Designing a minibinder against a Bradyrhizobium DNA ligase

A surface of beta strands and loops poses a mixed chemical problem. This one presents lysines, an arginine and an aspartate among nonpolar side chains and exposed backbone. A binder has to cover nonpolar surface while finding partners for the polar groups it takes away from water.

The target is an ATP-dependent DNA ligase from Bradyrhizobium, possibly just one domain of it: MFEHAAKLNFEGIISKNAQAPYRSDRNEGWWKIKTVQKGKFPVIGFIKDPTGVAALYLGKREGKDLVYMGKVGTGWSRTVSSQIRKQLDTVVSPKSKLTKPIKKPKATWVEPMFFADVEYRDITSEGLLRQSSFKGLKRK

The starting design is a helical minibinder of 66 residues: SYLRYLTLEQLVNRVMKSDDVEEREALAELRRKRRNGEGSRAQWRYVYRNLRRIGYDPDEIFRGAQ

A model of the two together, with the target as the first chain:
Amino acid sequence: MFEHAAKLNFEGIISKNAQAPYRSDRNEGWWKIKTVQKGKFPVIGFIKDPTGVAALYLGKREGKDLVYMGKVGTGWSRTVSSQIRKQLDTVVSPKSKLTKPIKKPKATWVEPMFFADVEYRDITSEGLLRQSSFKGLKRK
Amino acid sequence: SYLRYLTLEQLVNRVMKSDDVEEREALAELRRKRRNGEGSRAQWRYVYRNLRRIGYDPDEIFRGAQ
């Protein structure tokens, strides 16, 4: 019935009806059904905005290593952005805590004391979050 | 790619508000438009100003595209 659609479910909503073959220009009859993934990742840096943050840089613990997981640049209001900034300003570090440094010249690095709840589509073969959106910040 | 149909303002917003992959793609499209002479002087001032505001260096980003 929709067995291959179930394999593709991570990118979509509601499994499609089998009639996709005849009509797909607008409502494609997506052979790939996408879902939203959820994760909680340490914040390892941010880009300053005058009153808040323009983006967050996220990591992931893998054994002893702290591995870069990607940037999230959306999912907050102006008020929430300011609140994130106030919290992260308390744990600014002069250097990145990532095991393998990344080249982000305007990053402000932080101790990985805060965790971002994010929603995302998937993770690339390079290990980066795709279509990520911020959902909340919590202290460890 | 649909990025060719975005305005310069929409592209710089994508750089700021997207993940790393979409950021790279949006920057590449901005470079292509710069190289091809698309957009007004005012539109490019807007792009440069906003990139600088969030910590990017437009002179480096657009090196070889001017």

All structures and outcomes here are computed predictions, and real binding may differ.

At the start, the binder's Val15 and Ser18 hydrogen-bond through their backbones to the target's Lys71, and the binder's Asp19 meets the target's Arg130 and Gln131. The binder's second helix contributes Asp20 and Glu23, and its third contributes Ile54. Every mutation is made in the binder, and each mutant is compared with the parent sequence, meaning the best design so far.

1. Problem: What is the predicted effect on binding of changing isoleucine 54 to tyrosine? Solution: Positive. Ile54, in the third helix, packs against the target's Ala54. Tyrosine keeps that contact and adds a hydrogen bond to the target's Asp49. A ring tipped with a hydroxyl probably suits a spot where nonpolar surface borders a carboxylate. The mutant comes out ahead even though the binder's Asp20 loses a salt bridge to the target's Lys104, and it becomes the parent sequence.

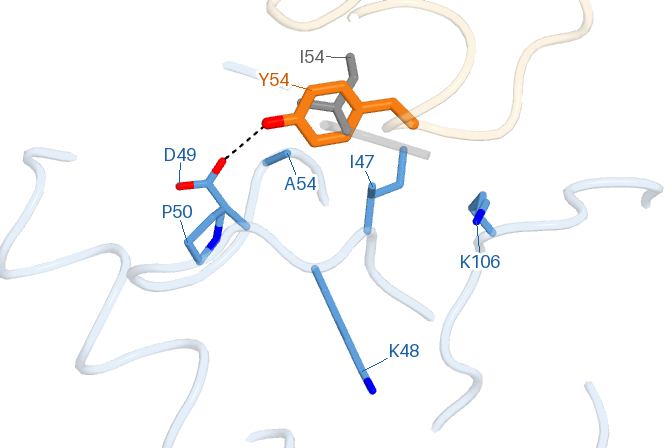
Isoleucine 54 to tyrosine near the target's Ile47, Asp49 and Ala54, with the old side chain in gray, the new one in orange and target residues in blue. Each close-up shows one of several predicted models, with close polar atoms joined by dashes; the text counts only contacts that most of the models share.

2. Problem: Would you keep or drop the mutant that changes glycine 55 to aspartate? Solution: Drop it; predicted binding suffers. Gly55, in the loop after the third helix, only grazes the target's Pro105 and Lys106. Aspartate rests against Lys106 but forms no salt bridge, despite the opposite charges. The loop may need glycine's small size or its freedom to adopt unusual backbone angles.

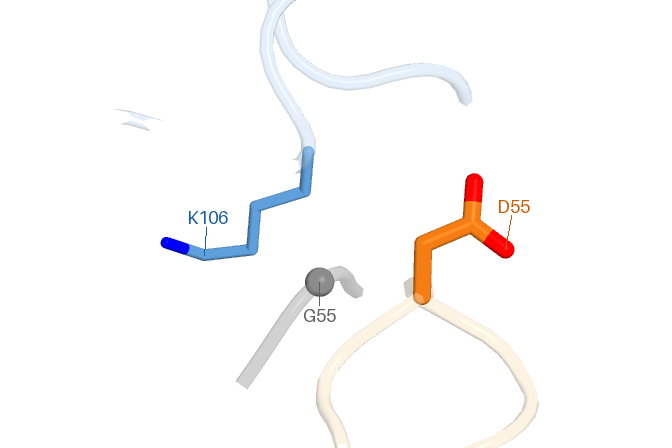
Glycine 55 to aspartate, beside the target's Lys106.

3. Problem: Evaluate the effect of changing arginine 53 to tyrosine on the binder's affinity for the target. Solution: Predicted affinity increases. Arg53, in the third helix, makes only glancing contact with the target's Lys106, another positive residue. Tyrosine instead packs against the target's Pro50. Aromatic rings sit well on proline, and removing a positive charge near a lysine may also help. Tyr53 joins Tyr54 in the parent sequence.

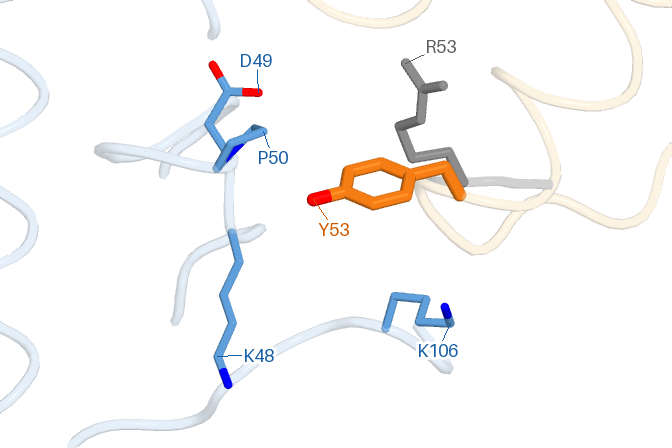
Arginine 53 to tyrosine, with the target's Lys48, Asp49, Pro50 and Lys106.

4. Problem: Does changing lysine 17 to serine strengthen the binder's hold on the target? Solution: No, predicted binding stays roughly where it was. Position 17 lies in the loop between the first two helices, and either side chain merely brushes the target's Gly73 and Thr74. Lysine apparently contributes little that serine cannot. The parent sequence is unchanged.

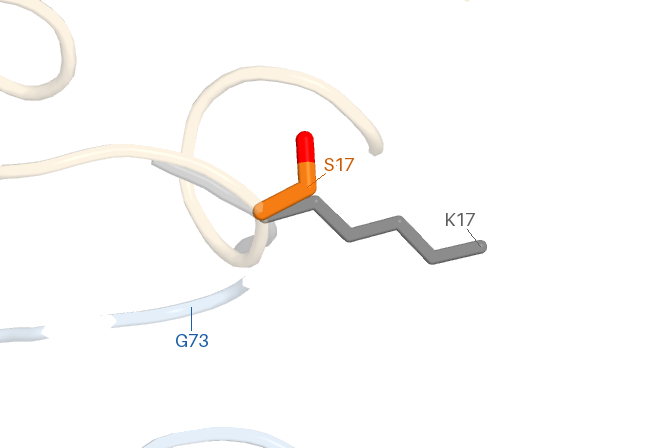
Lysine 17 to serine near the target's Gly73, with the old binder laid onto the new pose.

5. Problem: Does changing glutamate 23 to glutamine sacrifice binding strength? Solution: Yes, predicted strength is lost. Glu23, in the second helix, forms a salt bridge with the target's Lys71. Glutamine has nearly the same shape and still hydrogen-bonds to that lysine, so the missing charge is the likely cause. The binder's Asp20 regains its salt bridge to the target's Lys104, but this does not make up the difference, and Glu23 stays.

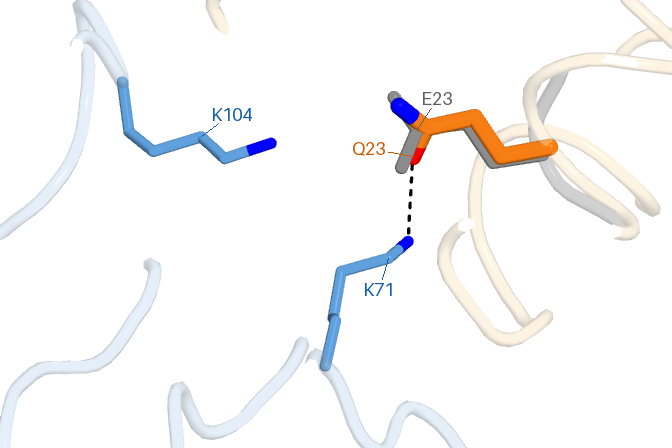
Glutamate 23 to glutamine, with the target's Lys71 and Lys104.

6. Problem: How is changing tyrosine 54 to alanine expected to affect binding? Solution: Negatively, and by a large margin. In the parent sequence, Tyr54 packs against the target's Ile47 and Ala54 and hydrogen-bonds to its Asp49. Alanine gives all of this up and only skims the target's Ile47 and Lys106. The binder's Met16 also loses a backbone hydrogen bond to the target's Lys71, although the salt bridge from Asp20 to the target's Lys104 reappears. A methyl group seems far too small for this spot, and tyrosine is retained.

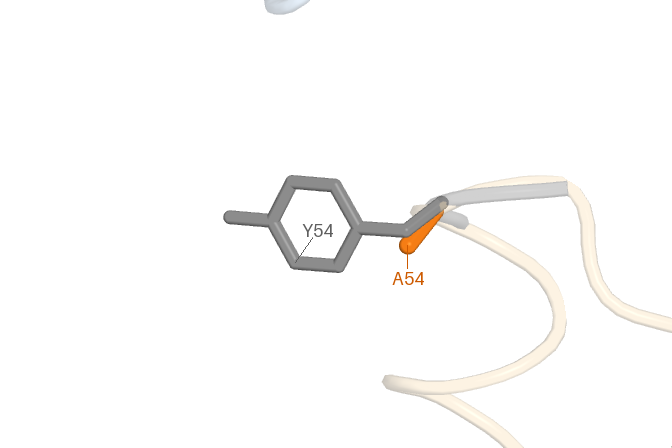
Tyrosine 54 to alanine, with the old binder laid onto the new pose and no target residue near enough to draw.

7. Problem: Would you keep or drop the mutant that changes lysine 17 to glutamate? Solution: Drop it; binding is predicted to suffer. Glutamate brushes the target's Gly73 and Thr74 just as lysine does, so the contacts do not explain the loss. Since neutral serine is tolerated, the trouble may be the added negative charge, perhaps repelled by the target's Asp49.

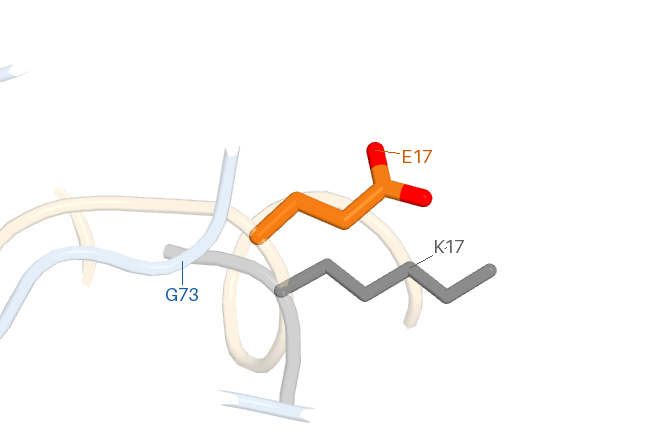
Lysine 17 to glutamate, near the target's Gly73.

8. Problem: Evaluate the combined effect on affinity of leucine 8 to valine, lysine 17 to arginine, alanine 42 to glutamate and asparagine 50 to isoleucine. Solution: Computed affinity increases. Where Lys17 made only light contact, Arg17 forms a salt bridge with the target's Asp49, which its long reach and broad guanidinium group suit. Position 8 in the first helix and positions 42 and 50 in the third have no lasting contact with the target before or after. Elsewhere, the binder's Asp20 recovers its salt bridge to the target's Lys104, and the binder's Tyr56 settles against the target's Pro105. Arginine is a plausible contributor, but no mutant tests it alone, so the credit belongs to the set. All four mutations enter the parent sequence.

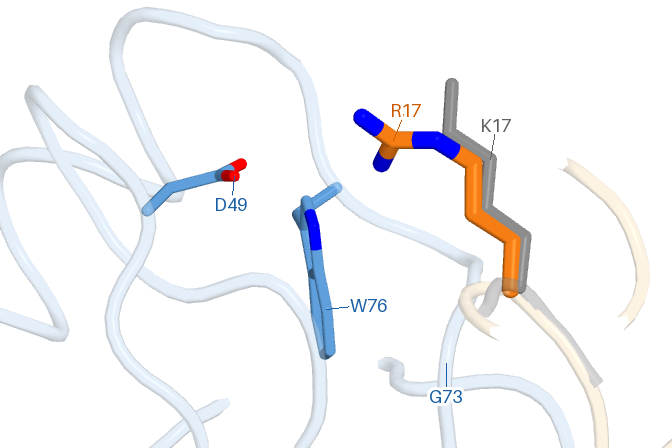
Lysine 17 to arginine, with the target's Asp49, Gly73 and Trp76.

9. Problem: Do valine 15 to leucine, methionine 16 to phenylalanine, arginine 17 to asparagine and aspartate 20 to serine together strengthen the binder's hold? Solution: No, predicted binding is far weaker, and the mutant cannot be placed reliably on the target. In the parent sequence, Val15 bonds through its backbone to the target's Lys71, Met16 lies lightly against the same region, and Arg17 pairs with the target's Asp49. Asp20 engages the target's Tyr68, Gly70, Lys71, Lys104 and Leu128. With so much altered at once, this result cannot single out a cause. None of the mutations is kept.

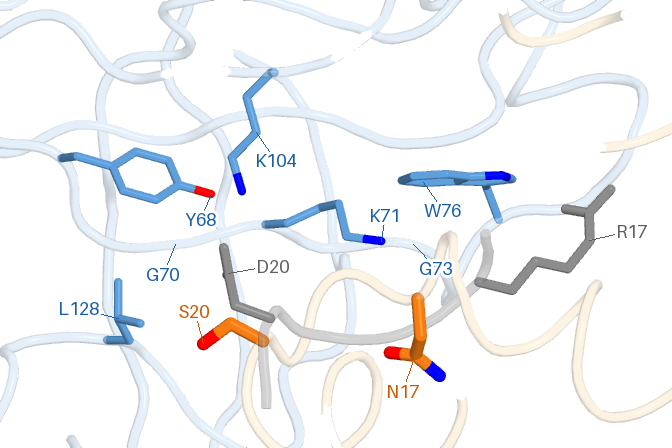
Aspartate 20 to serine and arginine 17 to asparagine, with the mutant laid onto the earlier design's pose near the target's Tyr68, Lys71, Gly73 and Lys104.

10. Problem: Does changing tyrosine 53 to arginine sacrifice binding strength? Solution: Yes, the modelled strength falls. Tyr53 packs against the target's Pro50 and, in this parent sequence, also hydrogen-bonds through its backbone to the target's Lys106. Arginine is left with just a faint touch on Lys106. The binder's Asp20 and Tyr56 also lose their contacts with the target's Lys104 and Pro105, respectively. The reversal agrees with mutant 3 in a different background, and Tyr53 stays.

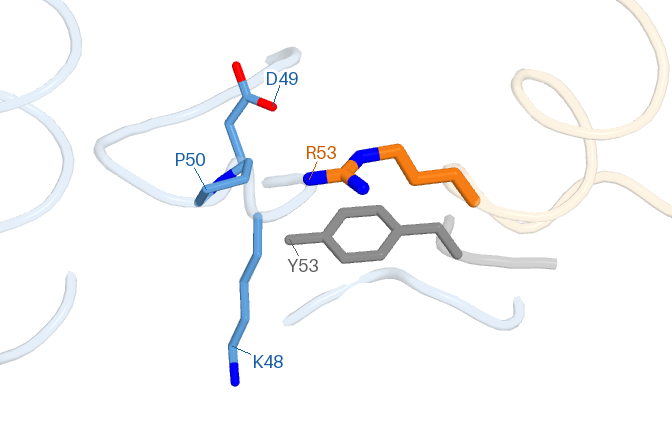
Tyrosine 53 to arginine, with the target's Lys48, Asp49 and Pro50.

11. Problem: What is the predicted effect of combining valine 8 to alanine, glutamate 9 to arginine, tyrosine 54 to isoleucine and isoleucine 61 to valine? Solution: Negative, and strongly so. Positions 8, 9 and 61 make no persistent contact with the target in either form. Ile54 only grazes the target's Ile47 and Lys106, giving up tyrosine's packing and its hydrogen bond to the target's Asp49. The binder's Tyr53 leaves the target's Pro50 and Lys106 for the backbone of Lys48. The binder's Met16 gains packing on the target's Ala54, while Asp20 loses its salt bridge. Mutants 1 and 6 make position 54 the leading suspect, although the other mutations could disturb the binder's fold. The parent sequence stands.

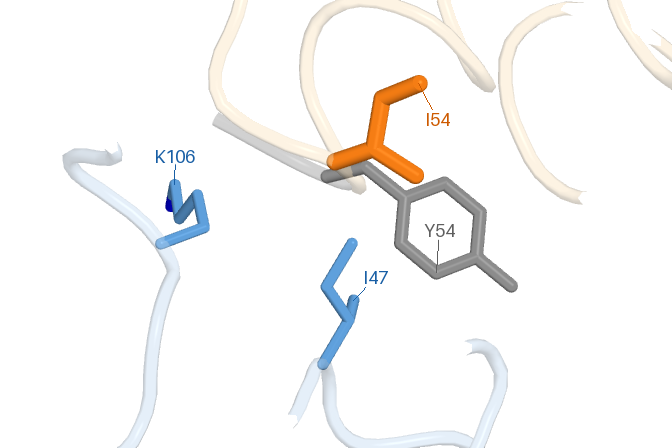
Tyrosine 54 to isoleucine near the target's Ile47 and Lys106, with the old binder laid onto the new pose.

12. Problem: Would you keep or drop the mutant that changes aspartate 20 to lysine? Solution: Drop it; predicted binding suffers severely, and no trustworthy complex emerges. Asp20, at the start of the second helix, fits against the target's Tyr68, Gly70 and Leu128. It hydrogen-bonds to Tyr68 and the backbone of Lys71, and forms a salt bridge with Lys104. Lysine cannot accept those hydrogen bonds, and it would bring a long, positive side chain close to the target's own lysines.

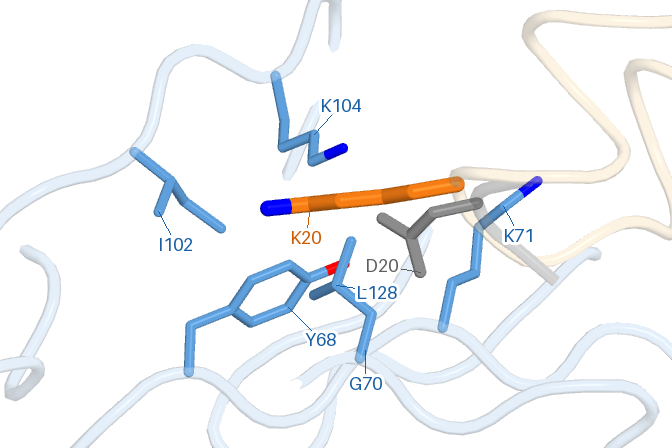
Aspartate 20 to lysine, with the mutant laid onto the earlier design's pose near the target's Tyr68, Gly70, Lys71, Lys104 and Leu128.

13. Problem: Evaluate the effect of changing glutamine 43 to glutamate on affinity. Solution: There is no discernible effect on predicted affinity. Position 43 is in the third helix, and neither residue stays in contact with the target. The same exchange of amide and acid matters at position 23, probably because a target lysine is within reach there. The parent sequence keeps Gln43.

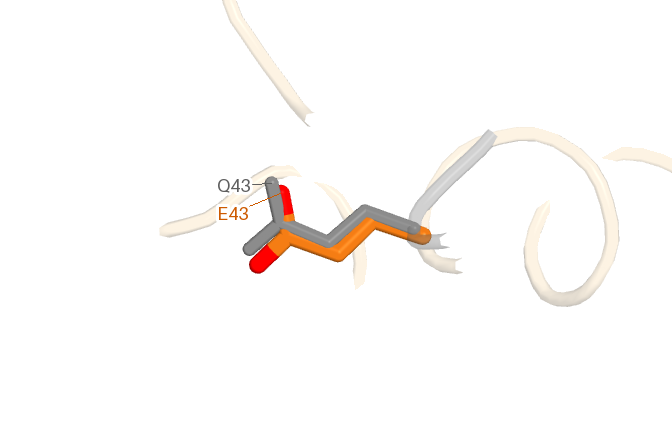
Glutamine 43 to glutamate, with no target residue close enough to be drawn.

14. Problem: Do aspartate 20 to glutamate, glutamate 23 to glutamine, tyrosine 53 to phenylalanine and tyrosine 54 to methionine together strengthen binding? Solution: No, binding is predicted to be much weaker, and the binder's placement becomes uncertain. Each mutation looks mild, but all fall on residues that grip the target. Glu20 keeps the charge but lengthens a closely fitted side chain, and Gln23 removes the charge facing the target's Lys71. Phe53 keeps a ring that could meet the target's Pro50, while Met54 lacks a hydroxyl for the target's Asp49. Of these, only Gln23 has been tested alone, where it is unfavorable, so the blame cannot be apportioned. The mutant is discarded.

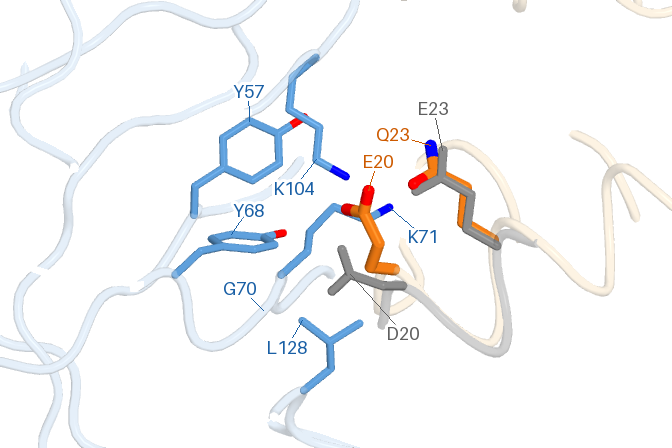
Aspartate 20 to glutamate and glutamate 23 to glutamine, with the mutant laid onto the earlier design's pose near the target's Tyr68, Lys71, Lys104 and Leu128.

15. Problem: Does changing valine 21 to isoleucine sacrifice binding strength? Solution: No, predicted strength is about the same. Val21, in the second helix, lies against the target's Arg130, whereas isoleucine leans on the target's Thr124. The binder's Asp19 and Tyr54 lose their packing on the target's Arg130 and Ala54, respectively, with no evident net cost. Either branched side chain seems to fit, and the parent sequence keeps valine.

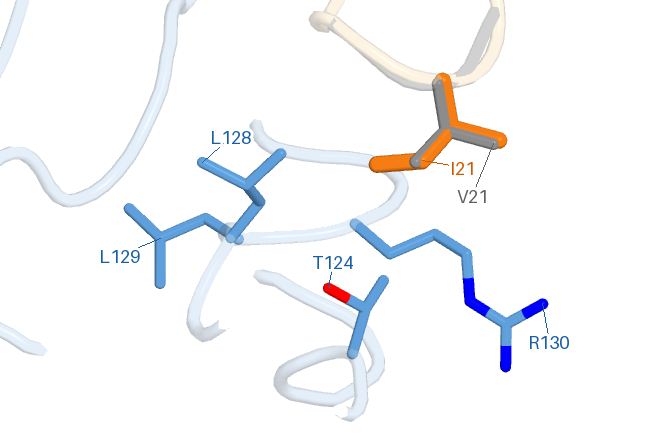
Valine 21 to isoleucine near the target's Thr124, Leu128 and Arg130, with the old binder laid onto the new pose.

16. Problem: What is the expected effect on binding of changing glycine 55 to histidine? Solution: Negative. Histidine presses against the target's Lys106, which glycine only grazes, and the binder shifts on the target. The binder's Tyr53 loses its backbone hydrogen bond to Lys106, and its Tyr56 comes off the target's Pro105. Aspartate and histidine differ chemically yet both fare worse, which suggests that this loop favors having no side chain here. Gly55 stays.

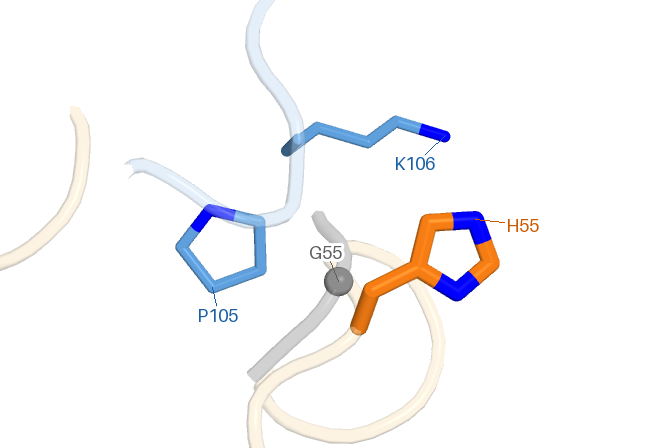
Glycine 55 to histidine, beside the target's Pro105 and Lys106.

17. Problem: Would you keep or drop the mutant that changes aspartate 20 to serine? Solution: Drop it; predicted binding falls sharply, leaving no dependable binding geometry. Serine is small and polar, but one hydroxyl is unlikely to replace a carboxylate that links the target's Tyr68, Lys71 backbone and Lys104. The loss in mutant 12 therefore seems to reflect more than lysine's bulk or charge. This mutation alone could also account for the outcome of mutant 9, leaving its companions there unjudged.

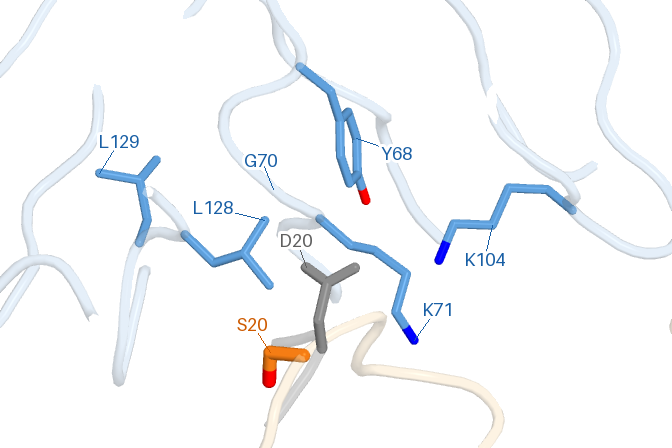
Aspartate 20 to serine, with the mutant laid onto the earlier design's pose near the target's Tyr68, Gly70, Lys71, Lys104 and Leu128.

The best design overall is mutant 8: SYLRYLTVEQLVNRVMRSDDVEEREALAELRRKRRNGEGSREQWRYVYRILRYYGYDPDEIFRGAQ

It differs from the start by Val8, Arg17, Glu42, Ile50, Tyr53 and Tyr54. It is predicted to bind far better than the starting design, and its interface is modelled with confidence.

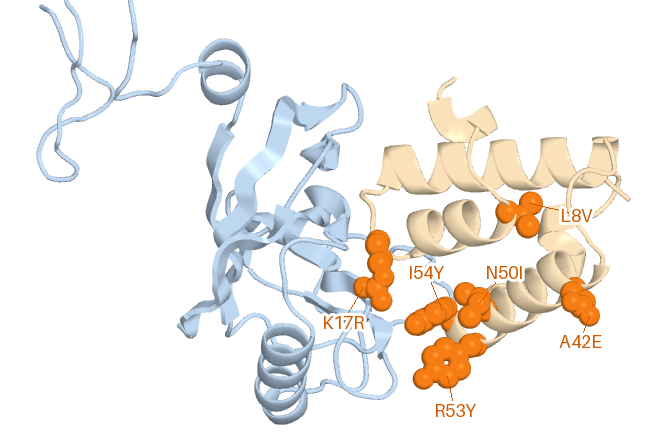
The final complex, with the target in pale blue, the binder in pale orange and the side chains that differ from the start as orange spheres.

The predictions favor a binder that grips this target in two places. The first is the strand around the target's Lys71. Here they favor aspartate at binder position 20, nestled against the target's Tyr68, Gly70 and Leu128, and glutamate at 23 to pair with Lys71. The binder's Val15 and Ser18 add backbone hydrogen bonds, while its Asp19 and Val21 cover the target's Arg130. Asp20's salt bridge to the target's Lys104 comes and goes without tracking the outcome, so its other contacts probably matter more.

The second place is the patch around the target's Ile47, Asp49, Pro50 and Ala54. The predictions favor tyrosine at binder position 53 to lie on the proline, and tyrosine at 54 to combine packing with a hydrogen bond to Asp49. Arginine at 17 also reaches Asp49, though its benefit is seen only alongside other mutations. Glycine at 55 appears to let the binder's Tyr56 settle against the target's Pro105.

The predictions argue against lysine or serine at binder position 20, glutamine at 23, glutamate at 17, arginine at 53, alanine or isoleucine at 54, and aspartate or histidine at 55. Conservative changes at 21 and 43 make little predicted difference.